Changing a minibinder against a DUF1617 family protein

A tyrosine on one of the target's loops is the most distinctive residue of this site, which otherwise consists largely of helices. The target is a DUF1617 family protein from Lactobacillaceae, possibly just one domain of it, and the starting design was a 73-residue minibinder.

Target: MSKLIEFKNADLVPVGNFLAQAKLKGKASRGRTKLIKLLEDKNKEYNEDREEIRDPYFAKDDEGKSIVKDDKYVLKDETKADDLNKELIDLANENSKIEFTEYSEKFKALYEALNNYDYELSNADAVLYDLVLDQLENNFEKEGK

Starting binder: QKEELFPEGASLKDVLEGKIQEYLVPVYVKQSDGSYKIEFYLAKSPEQIKKILEDANMEKALERFRLYFPKYQ

Computed backbone of the complex, before any changes:
């Protein structure tokens, strides 16, 4: 099994925010910090991909900047609004993949700390916690057959 | 139809370069005939994102907004 975790692009920032507030120490905290860095890298790619998708749909001024009227972008073709929205939603639902082989010891410590997490979680944080834990569990529980 | 739209562009560290943050906010806007049209707003702050989503009654997108900007209530 490769050392790989996946998140939807739409979940990159929320997962990062959850990790940033998690109460962790030692190697687990260093694992959390590394994972946040990797999430930031993927989010930068996500933002660049969004720009590439939306830019061709927007009307441009003489300087090549997108035209905004009344705080709204102007489309080159208003009949394409649903197409643009669908592309943006599809990108948001694509998975970003994070390889962590060279950080495996830190991520294992993070997994063990989260698996034994003793603090109460809000409903929203519980969902994000489950997303992270499931991804780490897929990598570390299969190894321990 | 209102459930799938949410603001994009937020980053944990987008402000590090000192650039003005610009956010694309897709919303459904109800028309006079009762149909919905998708419009793409420019927001320059989390406060503007929130107001755009509230004015358009985008409840699911507001839930996502709170995940992106947890300190903004």
């Amino acid at each position: 099994m490769s050392k790989l975790i996946e998140f939807k692009n739409a979940d990159l920032v929320p997962v990062g925010n959850f990790l940033a507030q998690a109460k962790l120490k030692g190697k687990a905290s260093r694992g959390r910090t590394k994972l946040i860095k990797l999430l930031e890298d993927k989010n930068k790619e996500y933002n660049e991909d969004r720009e590439e998708i939306r830019d061709p749909y927007f009307a441009k001024d003489d300087e090549g900047k997108s035209i905004v009227k009344d705080d709204k972008y102007v489309l080159k073709d208003e009949t394409k609004a649903d197409d643009l929205n669908k592309e943006l939603i599809d990108l948001a639902n694509e998975n970003s993949k994070i390889e962590f082989t060279e950080y495996s010891e830190k991520f294992k410590a993070l997994y063990e700390a989260l698996n034994n997490y003793d603090y109460e979680l809000s409903n929203a944080d519980a969902v994000l916690y489950d997303l992270v834990l499931d991804q780490l569990e897929n990598n570390f529980e299969k190894e321990g057959k | 139809q209102k459930e799938e739209l949410f603001p994009e562009g937020a980053s944990l560290k987008d402000v590090l370069e000192g650039k003005i943050q610009e956010y694309l906010v897709p919303v459904y806007v109800k028309q006079s005939d009762g149909s919905y049209k998708i419009e793409f707003y420019l927001a320059k702050s989390p406060e503007q994102i929130k107001k755009i989503l509230e004015d358009a009654n985008m409840e699911k997108a507001l839930e996502r907004f709170r995940l992106y900007f947890p300190k903004y209530q």

All structures and outcomes here were computed, and none was tested at the bench. A script chose the changes and made each design from the best one so far, which I call the reference. Changed residues always belong to the binder, and the residues they touch belong to the target.

Design 1. The change was glutamate 8 to proline, in a loop where the glutamate lay against the target's Arg50 and formed a salt bridge with it. Binding rose, per the model, and this became the reference. Pro8 only grazed Arg50, but the binder's Ala10 gained a backbone hydrogen bond to Asn47, and its Leu12 settled against Val13 and Leu39. Proline restricts the backbone, so it may have held the loop in a shape worth more than the salt bridge.

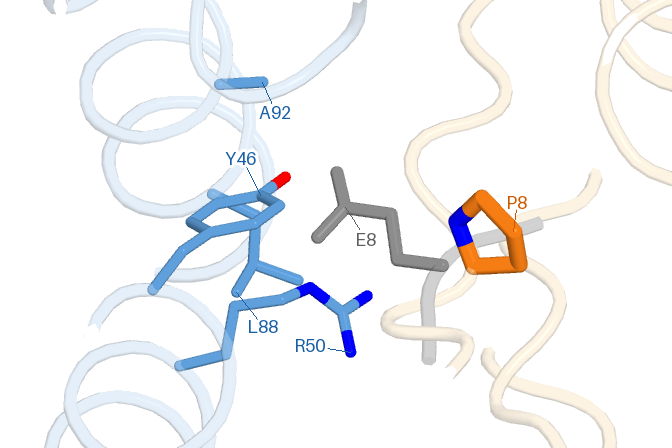
Glutamate 8 to proline near target Tyr46, Arg50, Leu88 and Ala92, with the old side chain gray, the new one orange and the target's residues blue. Throughout, dashed lines are the polar contacts of just the one model drawn; the description keeps to bonds found in a majority of the models.

Design 2. Phenylalanine 40 went to alanine. From the second strand, the ring had nestled among Phe58, Tyr73, Leu75, Ala81, Leu84 and Asn85, while the backbone hydrogen-bonded to that of Tyr73. The mutant was predicted to bind far less avidly than the reference. Its placement on the target was too uncertain to read contacts from. A methyl group presumably left this mostly hydrophobic pocket unfilled.

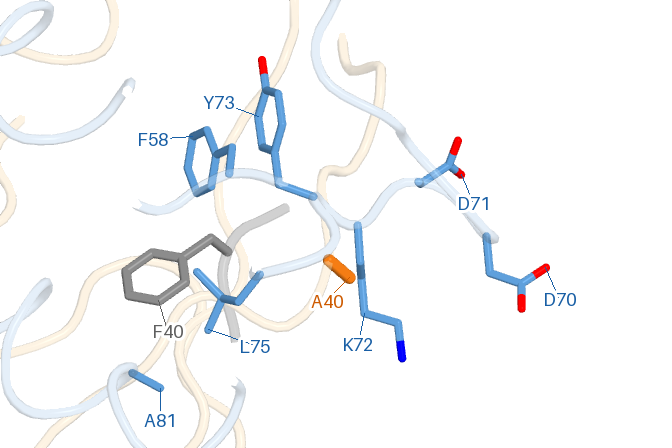
Phenylalanine 40 to alanine, with the variant laid onto the earlier pose near target Phe58, Tyr73, Leu75 and Ala81.

Design 3. This combined alanine 10 to valine, valine 15 to threonine, leucine 24 to phenylalanine and tyrosine 41 to phenylalanine. Ala10 had bonded through its backbone to Asn43 and Asn47, Val15 had touched Val13, Leu24 had rested on Arg54, Phe58 and Tyr73, and Tyr41 on Asp71 and Lys72. With these changes, binding was expected to be poorer. Val10 added contact with Val13, Thr15 largely gave it up, and Phe41 kept the tyrosine's partners. Phe24 reached Leu88 while the binder's Phe40 lost Asn85, hinting at crowding, though no single change could be blamed.

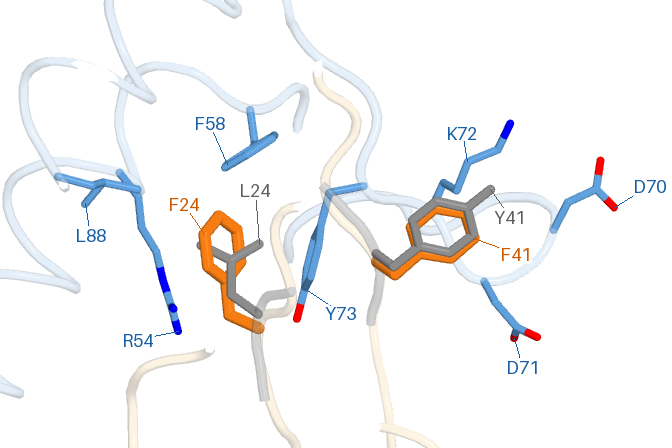
Leucine 24 to phenylalanine and tyrosine 41 to phenylalanine, with target Arg54, Phe58, Asp71, Lys72, Tyr73 and Leu88.

Design 4. The changes were proline 7 to asparagine, serine 11 to asparagine, leucine 24 to methionine and tyrosine 41 to phenylalanine. Pro7 had a backbone hydrogen bond to Arg50, Ser11 skimmed Asn43 and Asn47, Leu24 lay on Arg54, Phe58 and Tyr73, and Tyr41 on Asp71 and Lys72. The computed verdict was a gain, so all four joined Pro8 in the reference.

Asn7 kept the Arg50 bond and added hydrogen bonds to Tyr46 and the backbone of Leu88. Met24 retained the leucine's contacts and gained a backbone bond to Arg50. Asn11 stayed peripheral, Phe41 touched only Lys72, and the binder's Glu39 lost its salt bridge to that lysine. The new hydrogen bonds were a plausible explanation, but the credit belonged to the set.

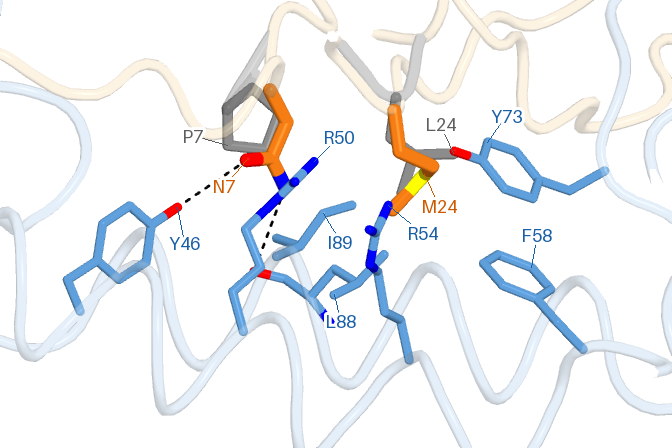
Leucine 24 to methionine and proline 7 to asparagine, with target Tyr46, Arg50, Arg54, Phe58, Tyr73 and Leu88.

Design 5. Next came glycine 9 to serine, alanine 10 to glycine, isoleucine 38 to serine and glutamate 39 to glycine. Gly9 had brushed Asn47 and Arg50, Ala10 had bonded to Asn43 and Asn47, Ile38 had covered Ala81 and Asn85, and Glu39 had leaned on Lys72. My guess from the model was that these greatly weakened binding. Ser9 and Ser38 found hydrogen bonds to Arg54 and Asp82, respectively, and Gly10 kept its backbone bonds. However, packing at 38 and 39 mostly vanished, and the binder's Leu12 lost its backbone bond to Asn43. Lost packing and a looser chain may have outweighed the polar gains.

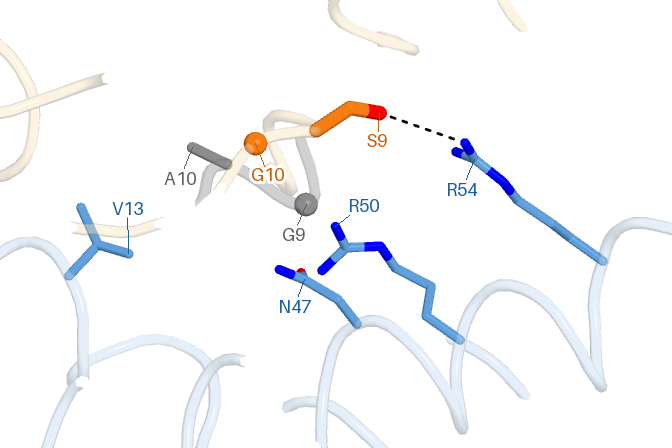
Alanine 10 to glycine and glycine 9 to serine, with target Val13, Asn47, Arg50 and Arg54.

Design 6. This had alanine 10 to glutamine, leucine 16 to lysine, phenylalanine 41 to tyrosine and leucine 42 to alanine. Ala10 had held Asn43 and Asn47, Leu16 had sat loosely near Ile36 and Glu40, Phe41 had touched Lys72, and Leu42 had met Val68 and Tyr73 while pairing backbones with Asp71. The set sharply weakened predicted binding. Lys16 formed a salt bridge with Glu40, Tyr41 regained Asp71, and Ala42 kept the leucine's partners. Gln10 lost the Asn47 bond and the binder's Leu12 came away from Asn43, so a disturbed loop was one suspect, and the smaller side chain at 42 another.

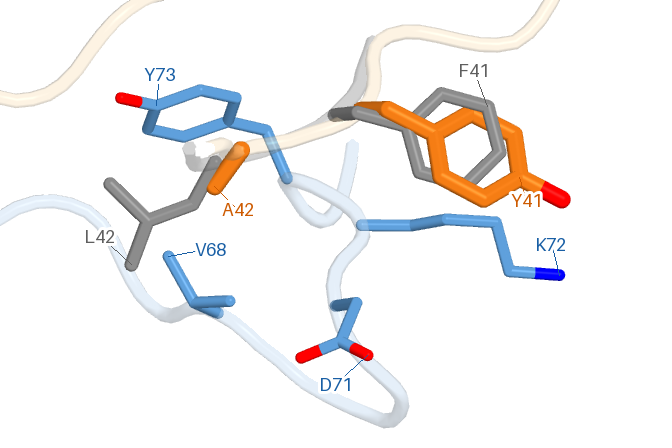
Leucine 42 to alanine and phenylalanine 41 to tyrosine, with target Val68, Asp71, Lys72 and Tyr73.

Design 7. Alanine 10 to valine was tried alone, at the residue whose backbone bonded to Asn43 and Asn47. Modelled binding held steady, and the reference stayed. Val10 kept both bonds and added contact with Val13. The backbone seemed to do the work here, with room for a small branched side chain but no reward for it.

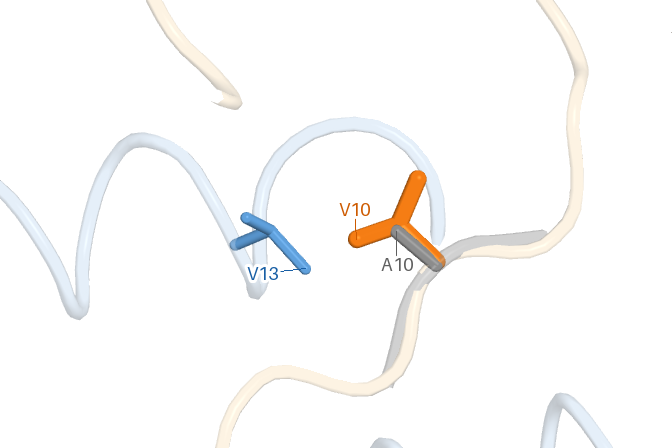
Alanine 10 to valine beside target Val13.

Design 8. Proline 70, in a loop after the third helix, had rested against Asn17 and was changed to asparagine. This mutant was expected to bind much less avidly than the reference. Asn70 traded that contact for a hydrogen bond to Gln21. The swap hardly explained so large a loss, though the proline's rigidity may have been shaping this end of the binder.

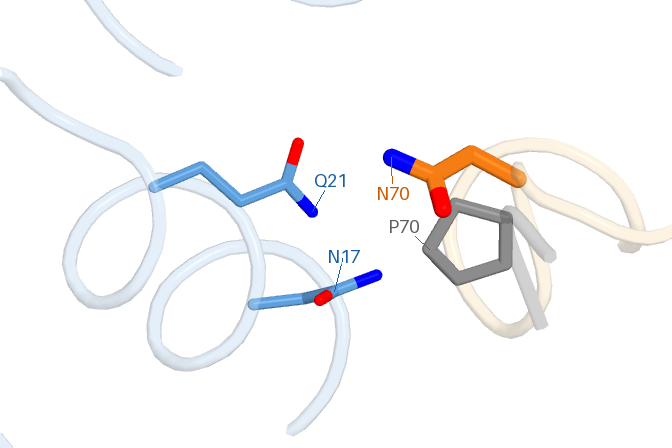
Proline 70 to asparagine, with target Asn17 and Gln21.

Design 9. The changes were leucine 12 to asparagine, tyrosine 28 to tryptophan, phenylalanine 40 to tryptophan and proline 70 to glycine. Leu12 had fitted among Val13, Gly16, Leu39, Glu40 and Asn43, Tyr28 had hydrogen-bonded to Asn85, Phe40 had filled the Tyr73 pocket, and Pro70 had touched Asn17. Binding was predicted to be far poorer. Asn12 made only a backbone bond to Asn47, and the binder's Ala10 lost its bonds to Asn43 and Asn47. Trp28 lost the hydrogen bond, Gly70 had no lasting contact, and Trp40 stayed in the pocket without reaching Asn85. With so much disturbed, this said little about tryptophan at 40 itself.

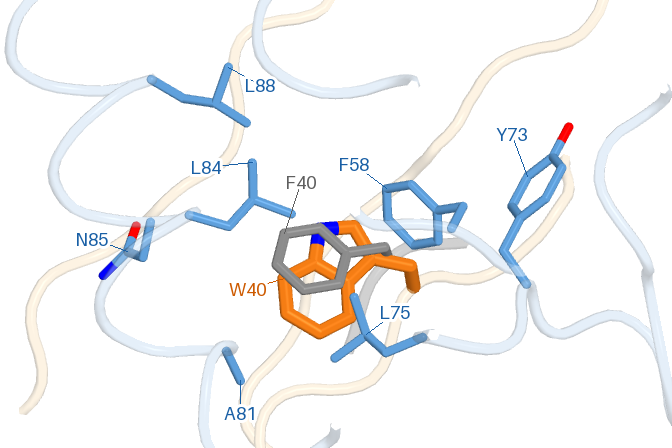
Phenylalanine 40 to tryptophan among target Phe58, Tyr73, Leu75, Ala81, Leu84 and Asn85.

Design 10. Phenylalanine 40 to leucine replaced the ring that spanned the pocket from Phe58 and Tyr73 to Leu84 and Asn85. The modelled verdict was a loss. Leu40 kept the backbone pairing and touched Tyr73 and Leu75, but missed Phe58, Ala81, Leu84 and Asn85. Leucine cost less than alanine had, which suggested that filling the pocket mattered, and that hydrophobicity alone was not enough.

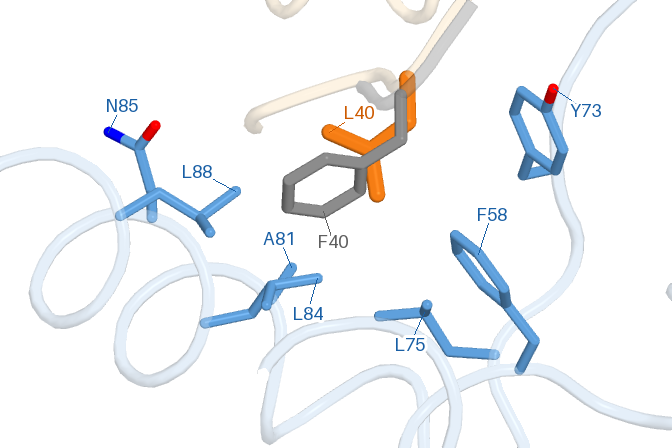
Phenylalanine 40 to leucine among target Phe58, Tyr73, Leu75, Ala81, Leu84 and Asn85.

Design 11. This combined leucine 5 to serine, methionine 24 to glutamine, arginine 64 to tyrosine and phenylalanine 69 to leucine. Leu5 had touched Ile89, Met24 had lain on Arg54, Phe58 and Tyr73, Arg64 had bonded to the target's Ala10 backbone and Asp11, and Phe69 had grazed Asn17. Going by the prediction, I guessed that binding was much weakened. Gln24 hydrogen-bonded to Arg50 and Arg54 but left Phe58, Ser5 nearly let go of Ile89, and Leu69 had no stable contact. Tyr64 bonded to Asp11 and met Pro14. Giving up hydrophobic contacts for polar groups was a possible cause, though none of the changes was isolated.

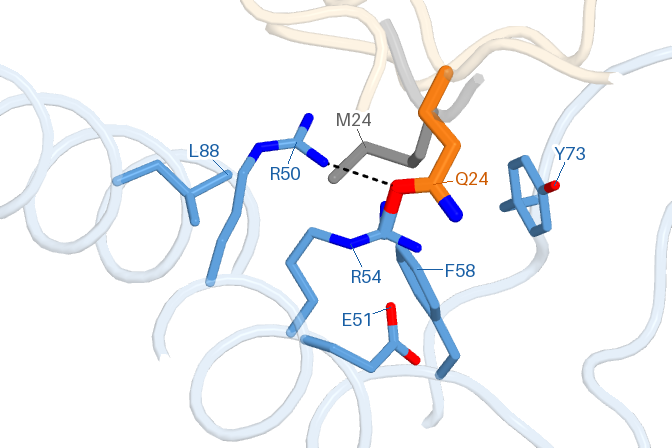
Methionine 24 to glutamine, with target Arg50, Arg54, Phe58 and Tyr73.

Design 12. Alanine 10 to glutamate put a charge on the residue whose backbone held Asn43 and Asn47. It severely weakened computed binding. Glu10 kept only the Asn43 bond, the binder's Leu12 came away from Asn43, and its Asn7 lost the bond to Leu88. Much the same had happened in the design carrying glutamine here, whereas valine was tolerated, so a long polar side chain probably unseated the loop.

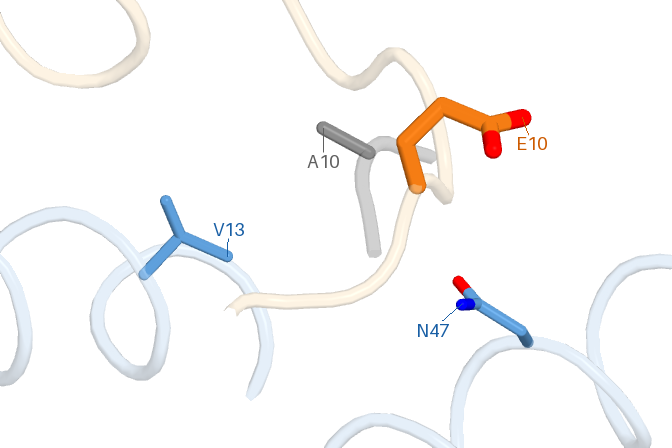
Alanine 10 to glutamate, with target Val13 and Asn47.

Design 13. Methionine 24 to phenylalanine was tried alone, where the methionine lay over Arg54, Phe58 and Tyr73 and bonded through its backbone to Arg50. Binding dropped in the model. Phe24 kept all of this and added Leu88, but the binder's Phe40 lost Asn85, as in design 3, and its Asn7 lost the Leu88 bond. A rigid ring probably crowded neighbours that a flexible methionine could accommodate.

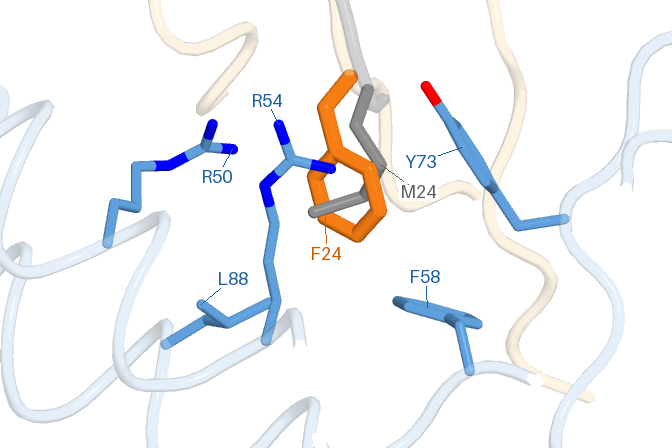
Methionine 24 to phenylalanine, with target Arg50, Arg54, Phe58, Tyr73 and Leu88.

Design 14. Isoleucine 38, which covered Ala81 and Asn85, went to phenylalanine. The mutant was predicted to bind less avidly than the reference. Phe38 touched Asn85 but not Ala81, and the hydrogen bonds from the binder's Tyr28 to Asn85 and its Asn7 to Leu88 disappeared. The ring seemed to fit this helix face less well than the compact isoleucine, which also suits a strand.

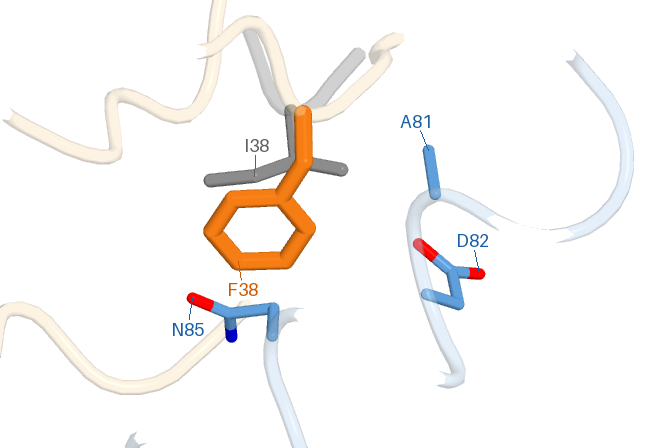
Isoleucine 38 to phenylalanine, with target Ala81, Asp82 and Asn85.

Design 15. The changes were asparagine 7 to proline, alanine 10 to valine, methionine 24 to phenylalanine and asparagine 57 to glycine. Asn7 had bonded to Tyr46, Arg50 and Leu88, Ala10 to Asn43 and Asn47, and Met24 had lain on Arg54, Phe58 and Tyr73. Asn57 had no regular partner. Expected binding was poorer. Pro7 kept the Arg50 bond and touched the target's Ala10, but lost the other bonds. Val10 met Val13 and Gly57 stayed clear of the target. Phe24 again reached Leu88 as the binder's Phe40 lost Asn85, and given design 13, it could have been enough to explain the loss.

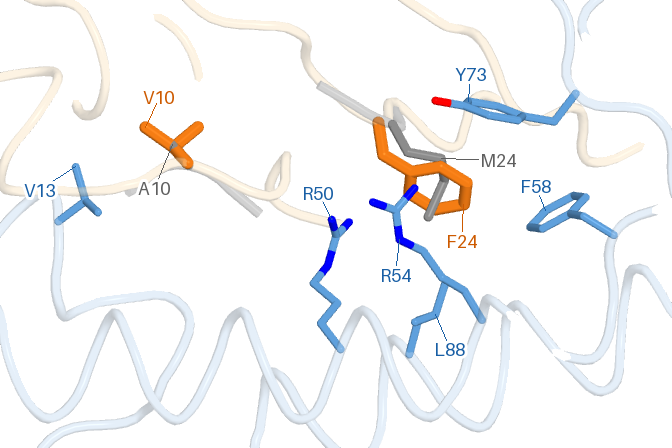
Methionine 24 to phenylalanine and alanine 10 to valine, with target Val13, Arg54, Phe58, Tyr73 and Leu88.

Design 16. Arginine 64 went to asparagine in the third helix. The arginine had made a salt bridge with Asp11 and a hydrogen bond to the backbone of the target's Ala10. The predicted verdict was neutral, leaving the reference in place. Asn64 made no consistent contact, so those interactions apparently added little, as is common for polar pairs that compete with water.

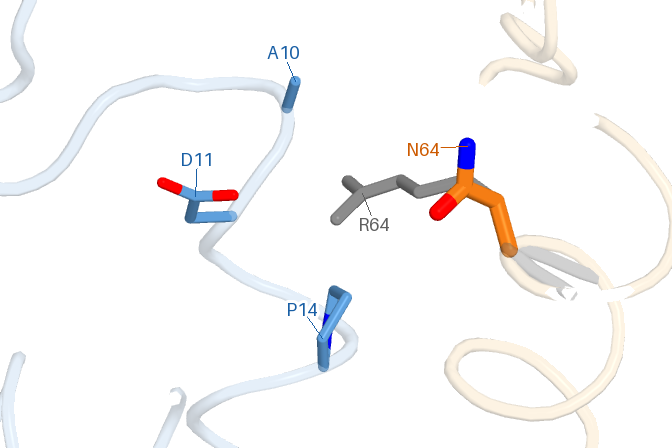
Arginine 64 to asparagine, with target Ala10, Asp11 and Pro14.

Design 17. Tyrosine 68 to phenylalanine altered a residue that hydrogen-bonded to the target's Ala10 backbone, lay on Val13 and Pro14, and made a backbone bond to Asn17. My reading of the model was that binding stayed about the same, and the change was not kept. Phe68 lost only the bond to the target's Ala10. The hydroxyl therefore looked dispensable while the ring stayed in place.

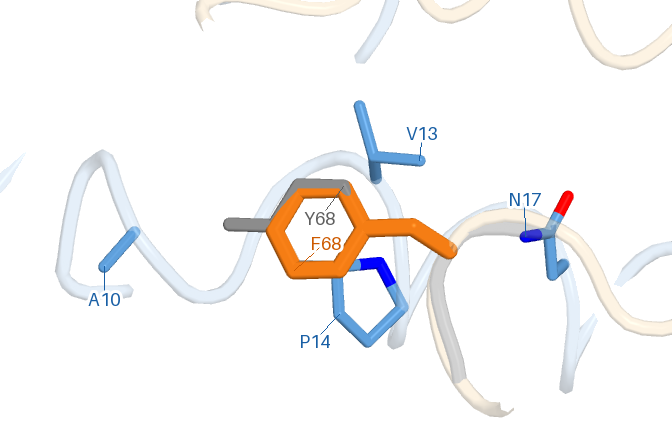
Tyrosine 68 to phenylalanine, with target Ala10, Val13, Pro14 and Asn17.

Design 18. Leucine 12 went to phenylalanine. From the first helix, the leucine had tucked among Val13, Gly16, Leu39, Glu40 and Asn43, with a backbone bond to Asn43. The change greatly weakened predicted binding. Phe12 kept Val13, Gly16 and Glu40 and reached Ile36, but lost Leu39 and Asn43, including the bond. The ring was probably too bulky to sit where leucine had between the target's helices.

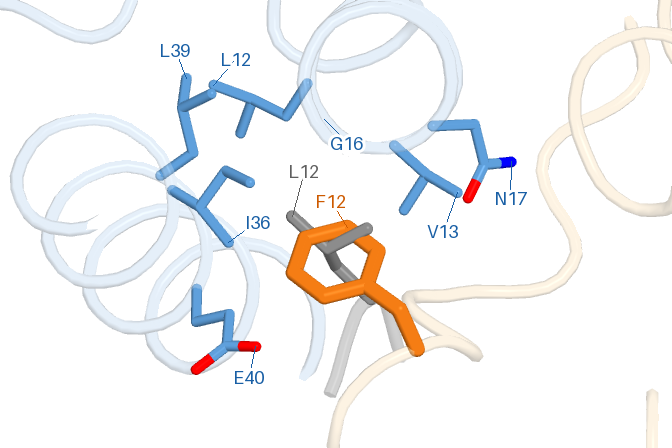
Leucine 12 to phenylalanine, with target Val13, Gly16, Ile36, Leu39 and Glu40.

Design 19. Leucine 12 to aspartate placed a short acidic side chain at the position that had met Val13, Gly16, Leu39, Glu40 and Asn43. Binding fell steeply, per the model. Asp12 made none of those contacts and ended up near the like-charged Glu51, while the binder's Ala10 lost its bonds to Asn43 and Asn47. Burying a charge in a largely nonpolar hollow is costly, which probably drove this segment out of position.

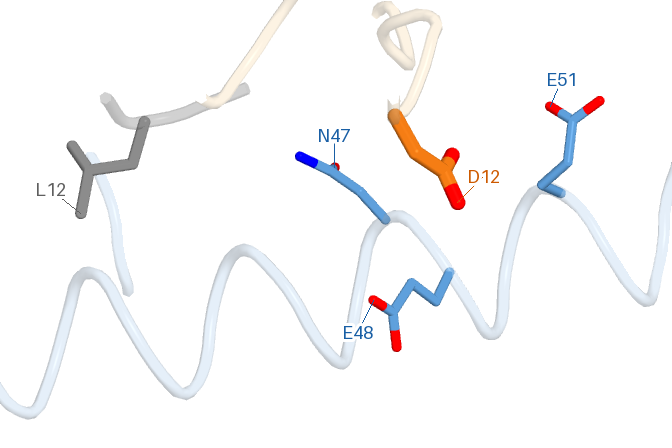
Leucine 12 to aspartate, with the old binder laid onto the new pose near target Asn47, Glu48 and Glu51.

The best overall was design 4, which had a confidently modelled interface and was predicted to bind far better than the start. It carried proline 7 to asparagine, glutamate 8 to proline, serine 11 to asparagine, leucine 24 to methionine and tyrosine 41 to phenylalanine.

Final binder: QKEELFNPGANLKDVLEGKIQEYMVPVYVKQSDGSYKIEFFLAKSPEQIKKILEDANMEKALERFRLYFPKYQ

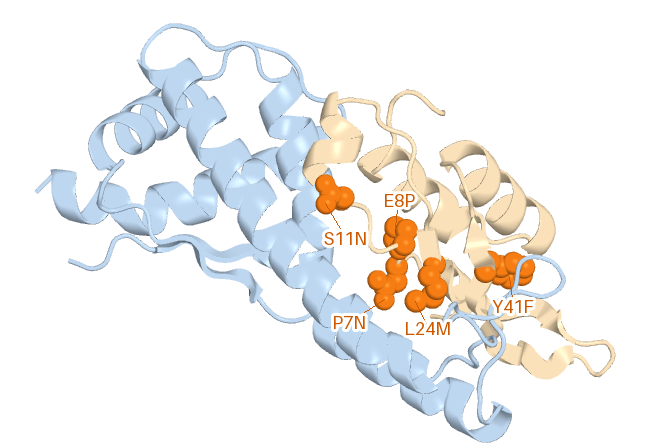
The whole final complex, with the target pale blue, the binder pale orange and the side chains that differ from the start as orange spheres.

For this target, the predictions favored two well-fitted hydrophobic anchors on the binder. One was phenylalanine at 40, filling the pocket around the target's Phe58, Tyr73, Leu75 and Leu84, on a strand whose backbone paired with Asp71 and Tyr73. The other was leucine at 12, among the target's Val13, Gly16 and Leu39. Around them, methionine at 24 and isoleucine at 38 did better than aromatic rings.

In the binder's loops, the predictions favored proline at 8 and 70, and alanine or valine at 10, where the backbone could reach the target's Asn43 and Asn47. Asparagine at 7 bonded well to the target, although its benefit was never isolated. The binder's Arg64 and the hydroxyl of its Tyr68 appeared optional. The things to avoid, on this computed evidence, were a smaller side chain at 40, bulk or acidity at 12, a long polar side chain at 10, and picking up a new hydrogen bond or salt bridge at the expense of a snug fit.